Designing a nanobody against a Bacillota PIN domain protein

The target, a PIN domain-containing protein from Bacillota, or possibly one domain of it: MRILIDTNVIMDIIQRREPFFADSYQAFRKAIENDVECLISASAATDIFYILRKAFQSAQKAKDRIEQLSQLVTFADVQSVDIHTALMRSMPDFEDAVVDAVAERNGASYILTRNIKDFAGSSVPAITPTEFLKK

The starting binder, a 121-residue nanobody: QVQLVESGGGLVQAGGSLRLSCAASGYNSKFWSIGWFRQAPGKEREGVAAMIGSRGIILYADSVKGRFTISRDKGKNTVYLQMDSLKPEDTATYYCAAKDLAELYGGEYQWGQGTQVTVSS

The site is mostly helical. The target offers hydrophobic side chains such as I13, I14, F28, L69 and L72, along with charged and polar ones such as R16, R29, E33, D35, R65, Q68 and Q71. All three of the nanobody's binding loops, CDR1 to CDR3, touch it. Numbering runs sequentially along each chain, with no antibody scheme.

Every structure and mutational effect here is inferred from computation, and none is measured. Each step mutates the best design so far, called the reference, and is compared with it. Mutations are always in the binder.

Step 1. Problem: What do K30S in CDR1 and Y105F in CDR3 mean for target engagement? Solution: Probably much weaker engagement, so the starting design remains the reference. K30 forms a salt bridge with target D35 and a hydrogen bond to the E33 backbone, while Y105 rests against target R16, F21 and Y25. The variant loses a charge and a hydroxyl and cannot be placed reliably on the target. Either loss could be responsible.

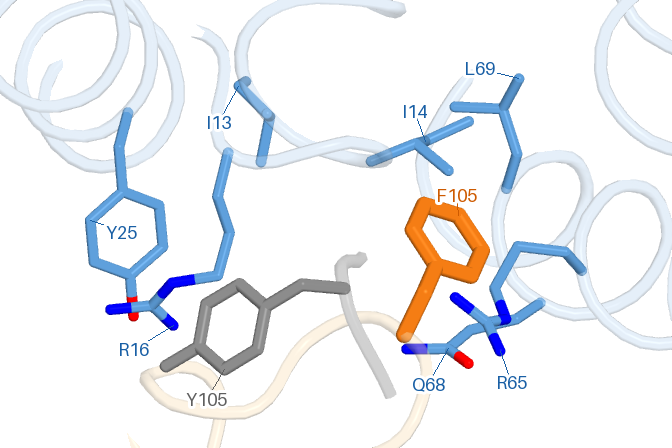
Y105F, laid onto the earlier design's pose near target R16, Y25 and R65, with the old side chain gray, the new one orange and target residues blue. Throughout, dashed lines are the polar contacts of just the one model drawn; the text goes by what most predictions agree on, which may be fewer bonds.

Step 2. Problem: How will K99L and D100N, both in CDR3, affect complex formation? Solution: It is predicted to be strongly disfavored, and both are dropped. K99 only grazes target Q68, but D100 forms a salt bridge with target R29, which neutral asparagine cannot reproduce. That makes D100N the likelier culprit, though no dependable pose emerges and the two are not separated.

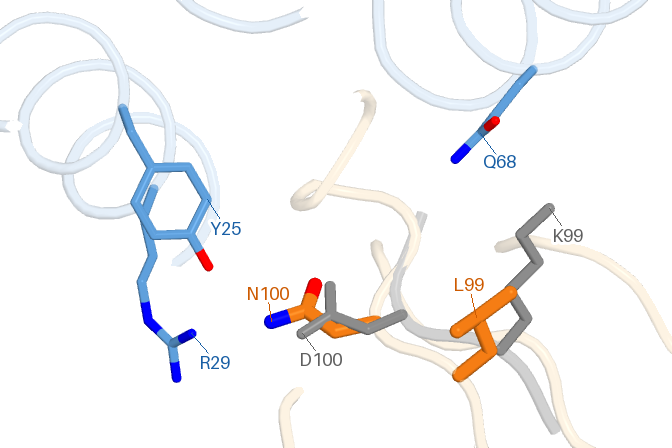
K99L and D100N with target Y25, R29 and Q68.

Step 3. Problem: Should I expect S29Y and W32Y in CDR1 to boost binding? Solution: Yes, a boost is predicted, and this becomes the reference. Neither position touches the target consistently, before or after. Nearby, binder N28 gains a hydrogen bond to target E33, and binder F31 loses contact with target L72. The tyrosines may reshape the loop, but their own contacts do not explain the gain.

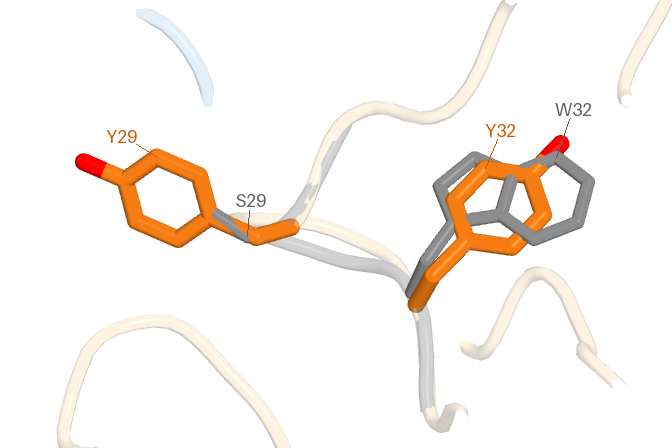
S29Y and W32Y, with no target residue close enough to draw.

Step 4. Problem: What is the consequence of N28T and F31S in CDR1 for engagement? Solution: Probably no change, so the reference stands. T28 gives up the hydrogen bond to target E33. Where F31 lies against target R29, I32 and E33, the small serine hydrogen-bonds to R29 and touches L72. Binder Y29 also settles against target R29 and E33. Gains and losses may be cancelling.

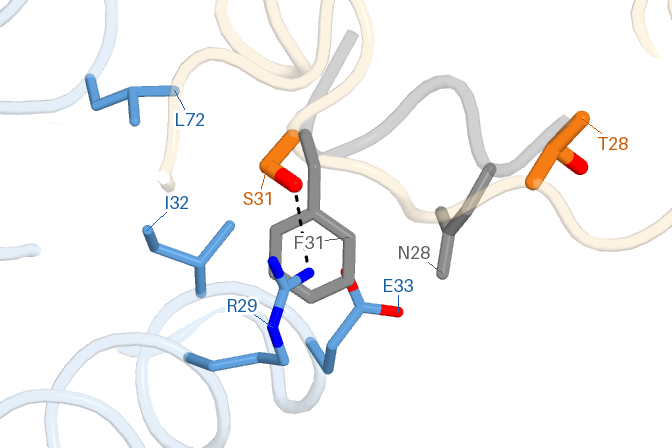
N28T and F31S with target R29, I32, E33 and L72.

Step 5. Problem: What happens to complex formation with F31Y in CDR1 and G106W in CDR3? Solution: It is predicted to be strongly disfavored, and neither is kept. Y31 retains phenylalanine's contacts and adds a hydrogen bond to target E33. G106 skims target R65, and the tryptophan merely skims R16. Meanwhile, binder D100 loses its salt bridge with target R29, and binder N28 its bond to E33. A bulky residue replacing flexible glycine may distort CDR3, although F31Y could contribute too.

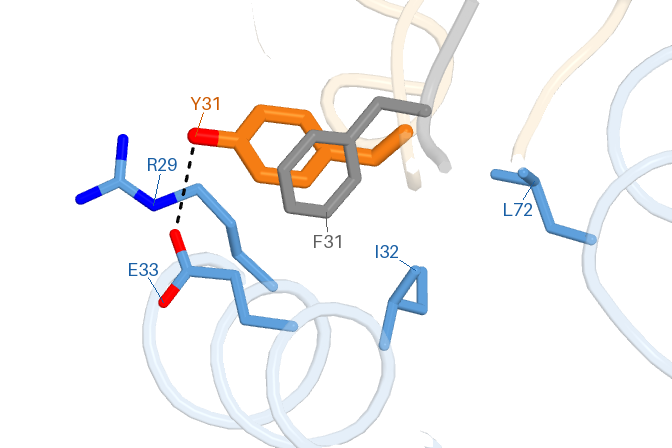
F31Y with target R29, I32, E33 and L72.

Step 6. Problem: Will Y32W in CDR1 and Y105F in CDR3 boost binding? Solution: No, expect a steep decline, with no trustworthy pose and no change of reference. Y32W restores the original residue at a position without a lasting target contact. Y105F alters a ring nestled among target I14, R16, F21 and Y25. Sharing Y105F with step 1 suggests that the hydroxyl matters, but the contacts do not show why, and both tests include another mutation.

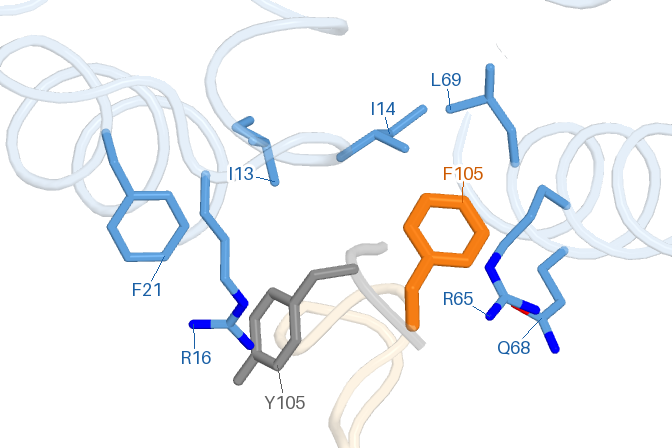
Y105F with target I14, R16, F21 and R65.

Step 7. Problem: How does engagement respond to N28S in CDR1 and Y105Q in CDR3? Solution: It is probably much weaker, so both are discarded. S28 loses the hydrogen bond to target E33. Q105 hydrogen-bonds to the backbone of target I13 and I14 but gives up the ring's packing, and the salt bridge from binder D100 to target R29 disappears. The new polar contacts seem a poor substitute for an aromatic surface, though N28S may share the blame.

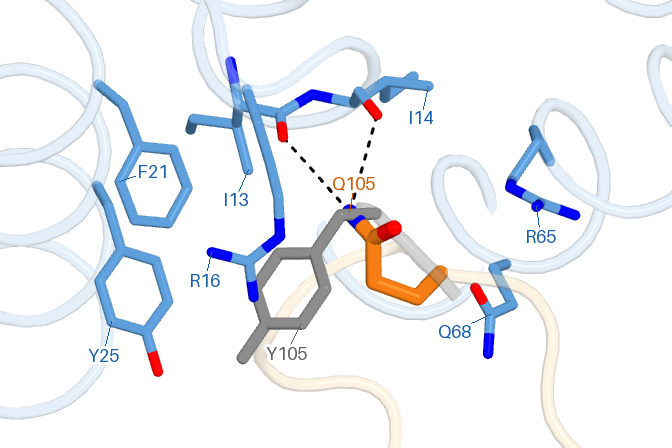
Y105Q with target I13, I14, R16, F21 and Y25.

Step 8. Problem: What is the outcome of Y105R alone for complex formation? Solution: It is predicted to be strongly disfavored, and tyrosine stays. Arginine keeps this CDR3 position's backbone hydrogen bond to target R65, but loses the packing and brings a positive charge close to target R16. Binder D100 again parts from target R29. Repulsion and the missing ring plausibly both count.

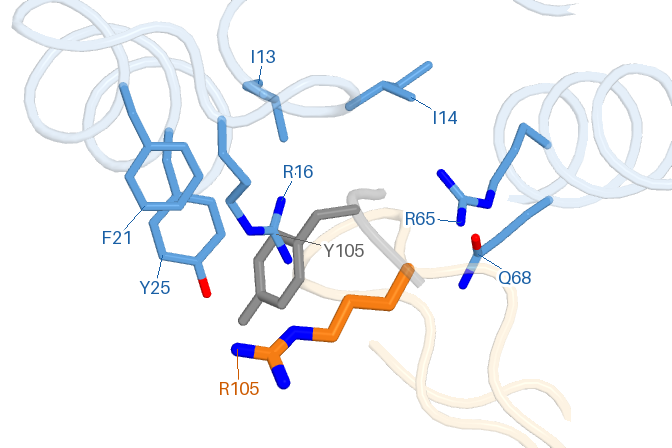
Y105R with target R16, F21, Y25 and R65.

Step 9. Problem: Should I expect L104A in CDR3 to boost binding? Solution: No, a sharp decline is likely, and the reference is unchanged. L104 sits among target I13, I14, F28 and L69, with its backbone hydrogen-bonded to R65. Alanine's methyl group is presumably too short to fill that hydrophobic pocket, and the variant has no credible pose.

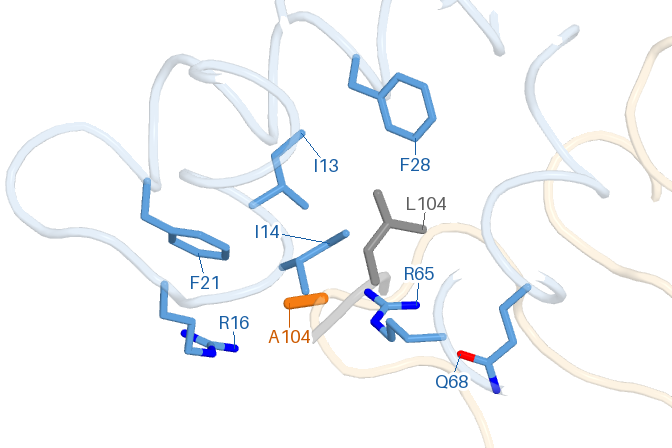
L104A with target I13, I14, F28 and R65.

Step 10. Problem: What does Y105K in CDR3 do to target engagement? Solution: It probably weakens it greatly, and lysine is rejected. As with arginine, the backbone bond to target R65 survives, the ring's packing goes, and a positive charge lands near target R16. Binder E103 picks up a salt bridge with R16, but D100 loses its own with target R29. This spot appears to suit a neutral aromatic better than a flexible cation.

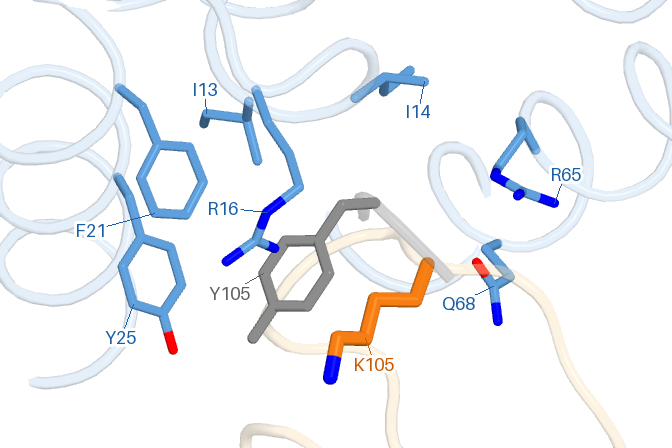
Y105K with target R16, F21, Y25 and R65.

Step 11. Problem: How does complex formation fare with L104I and Y105Q together in CDR3? Solution: It is predicted to be strongly disfavored, and the pair is set aside. Isoleucine is as hydrophobic as leucine but branches nearer the backbone, which may fit poorly among target I13, I14, F28 and L69. Glutamine removes the neighboring ring. With no reliable pose, and Y105Q already suspect, isoleucine's own effect remains unknown.

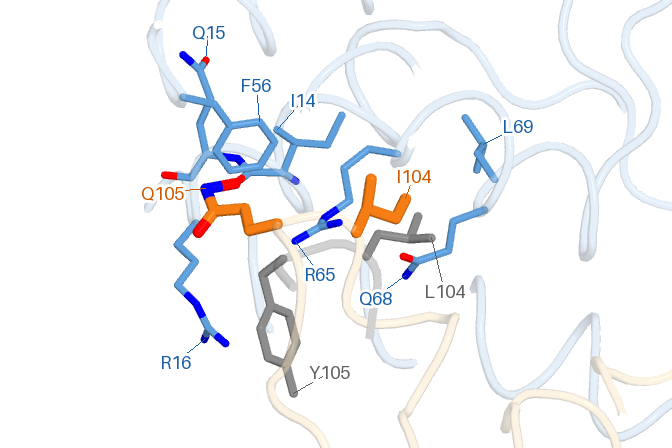
L104I and Y105Q with target I14, R16, R65 and L69.

Step 12. Problem: Will K99N in CDR3 boost binding? Solution: No, expect a decline, so lysine stays. In the current reference, K99 hydrogen-bonds to target Q68. The shorter asparagine makes no consistent target contact, probably for lack of reach. A new contact between binder L104 and Q68 apparently does not compensate.

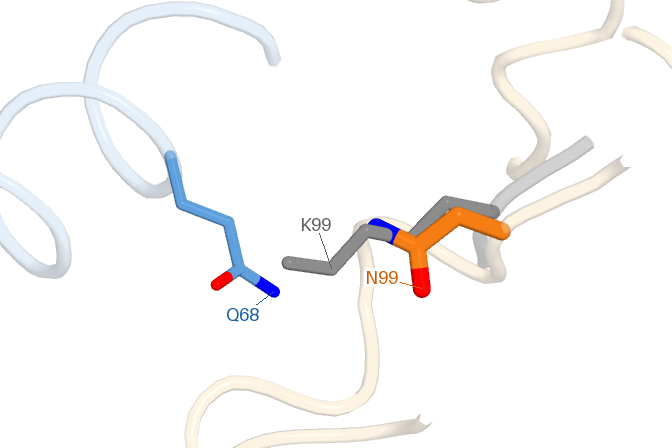
K99N with target Q68.

Step 13. Problem: What is the consequence of L104R in CDR3 for engagement? Solution: Probably far weaker engagement, and leucine is retained. The variant cannot be positioned with any confidence. Burying a charge among target I13, I14, F28 and L69 should be costly, especially with target R65 nearby. Together with step 9, this suggests that the pocket needs both bulk and hydrophobicity.

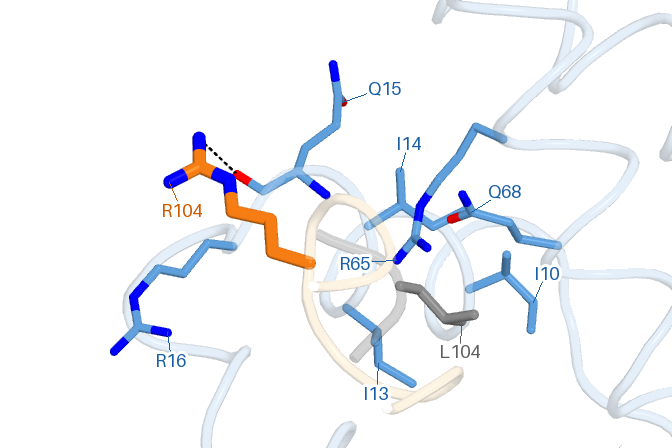
L104R with target I10, I13, I14 and R65.

Step 14. Problem: How will F31S alone, in CDR1, affect complex formation? Solution: It is predicted to be favored, giving a new reference. The phenylalanine's packing against target R29, I32 and E33 gives way to serine hydrogen bonds with R29 and E33. A small hydroxyl seems to suit this charged pair better than a nonpolar ring. Binder N28 now leans on E33 without its hydrogen bond. Comparison with step 4 suggests that N28T masks the benefit there.

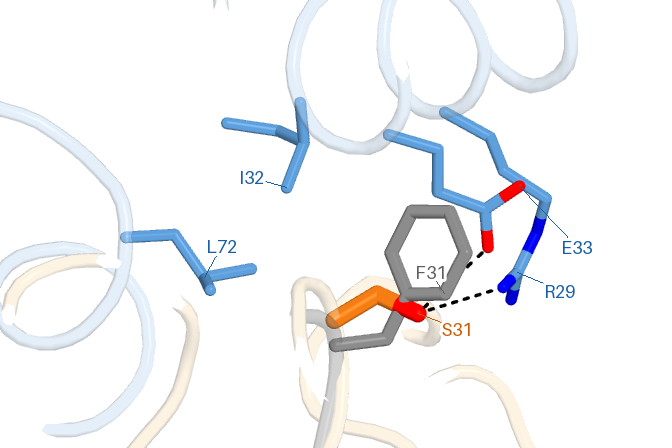
F31S with target R29, I32, E33 and L72.

Step 15. Problem: Should I expect E103G in CDR3 to boost binding? Solution: No, a decline is likely, and glycine is not adopted. E103 lies against target Y25 and hydrogen-bonds through its backbone to Q68, whereas glycine only brushes target I13 and Y25. Binder D100 swaps target R29 for Y25, and binder S31 loses its bond to R29 too. Added flexibility may let the loop slip.

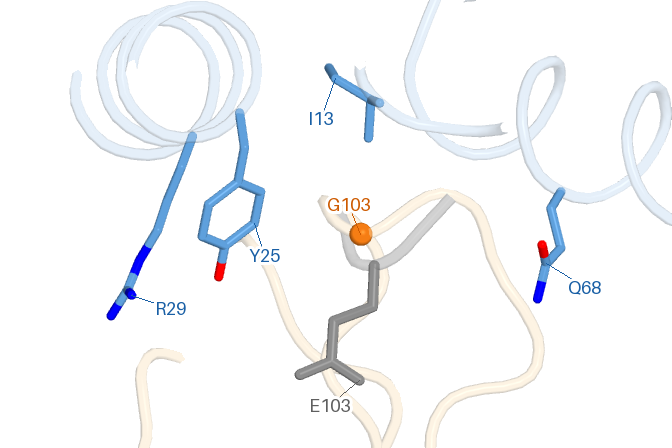
E103G with target I13, Y25, R29 and Q68.

Step 16. Problem: What does E103M at the same position mean for engagement? Solution: Probably weaker engagement, so the reference holds. Methionine keeps the contact with target Y25, but the backbone now bonds to target R16 instead of Q68. Binder D100 and S31 again lose their bonds to target R29. Glycine and methionine differ greatly, so their shared problem may be a shifted loop.

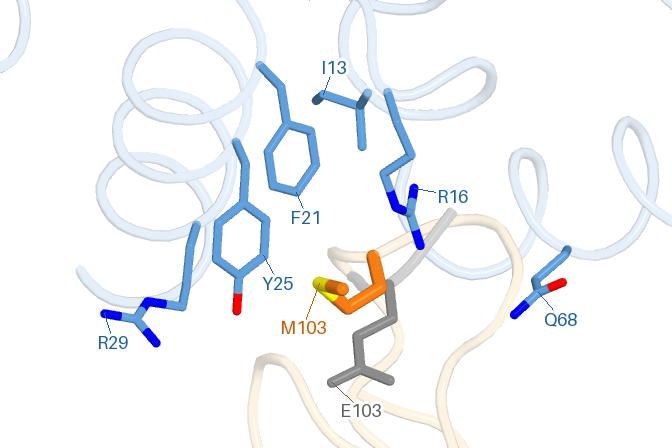
E103M with target R16, Y25, R29 and Q68.

Step 17. Problem: What is the outcome of S33R in CDR1 and E103A in CDR3 for complex formation? Solution: It is predicted to be favored, and both are carried forward. Binder S33 has no lasting target contact, but the longer arginine reaches target Q71 with a hydrogen bond. Binder S54 gains one to target D35. A103 gives up the contact with target Y25 yet keeps the backbone bond to Q68, and binder D100 stays paired with target R29. Alanine may preserve the loop's shape, but neither mutation can be credited alone.

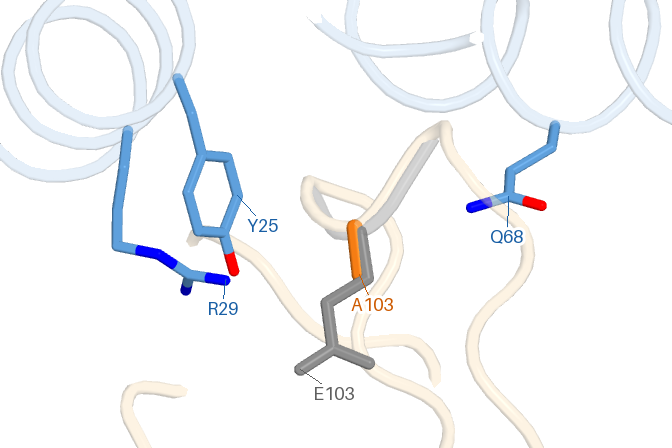
E103A with target Y25, R29 and Q68.

The step 17 design is the best overall. It carries S29Y, F31S, W32Y, S33R and E103A, has a confidently modelled interface, and is predicted to bind far better than the starting nanobody.

Its sequence: QVQLVESGGGLVQAGGSLRLSCAASGYNYKSYRIGWFRQAPGKEREGVAAMIGSRGIILYADSVKGRFTISRDKGKNTVYLQMDSLKPEDTATYYCAAKDLAALYGGEYQWGQGTQVTVSS

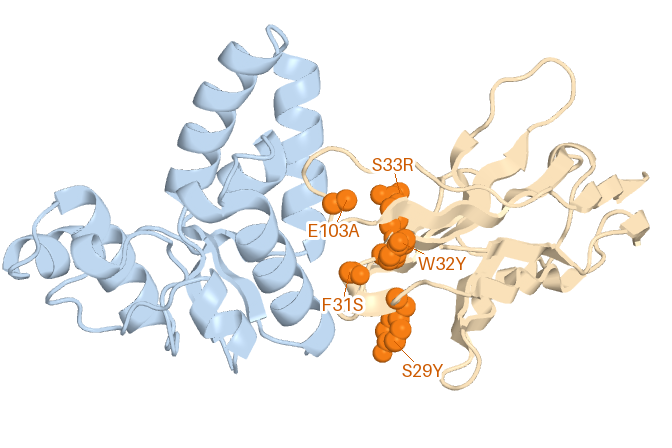
The whole final complex, with the target pale blue, the binder pale orange and side chains that differ from the start as orange spheres.

So what does this target want? The predictions favor a hydrophobic anchor in CDR3: leucine at binder position 104, among target I10, I13, I14, F28 and L69, and tyrosine at 105, against target R16, F21 and Y25. Binder L101 and A102 extend the packing, while the loop's backbone hydrogen-bonds to target R65 and Q68.

Around that anchor, they favor polar partners for the target's charges: aspartate at binder 100 for R29, lysine at 30 for D35, and a small serine at 31 for R29 and E33. Lysine does better than asparagine at 99. The tyrosines at 29 and 32 are supported only as a pair, as are arginine at 33, which reaches target Q71, and alanine at 103.

The predictions argue against shrinking or charging position 104, placing a positive charge at 105 beside target R16, and using glycine or methionine at 103. Even phenylalanine at 105 is suspect. They also caution against disturbing the salt bridge between binder D100 and target R29, whose loss accompanies many of the predicted declines.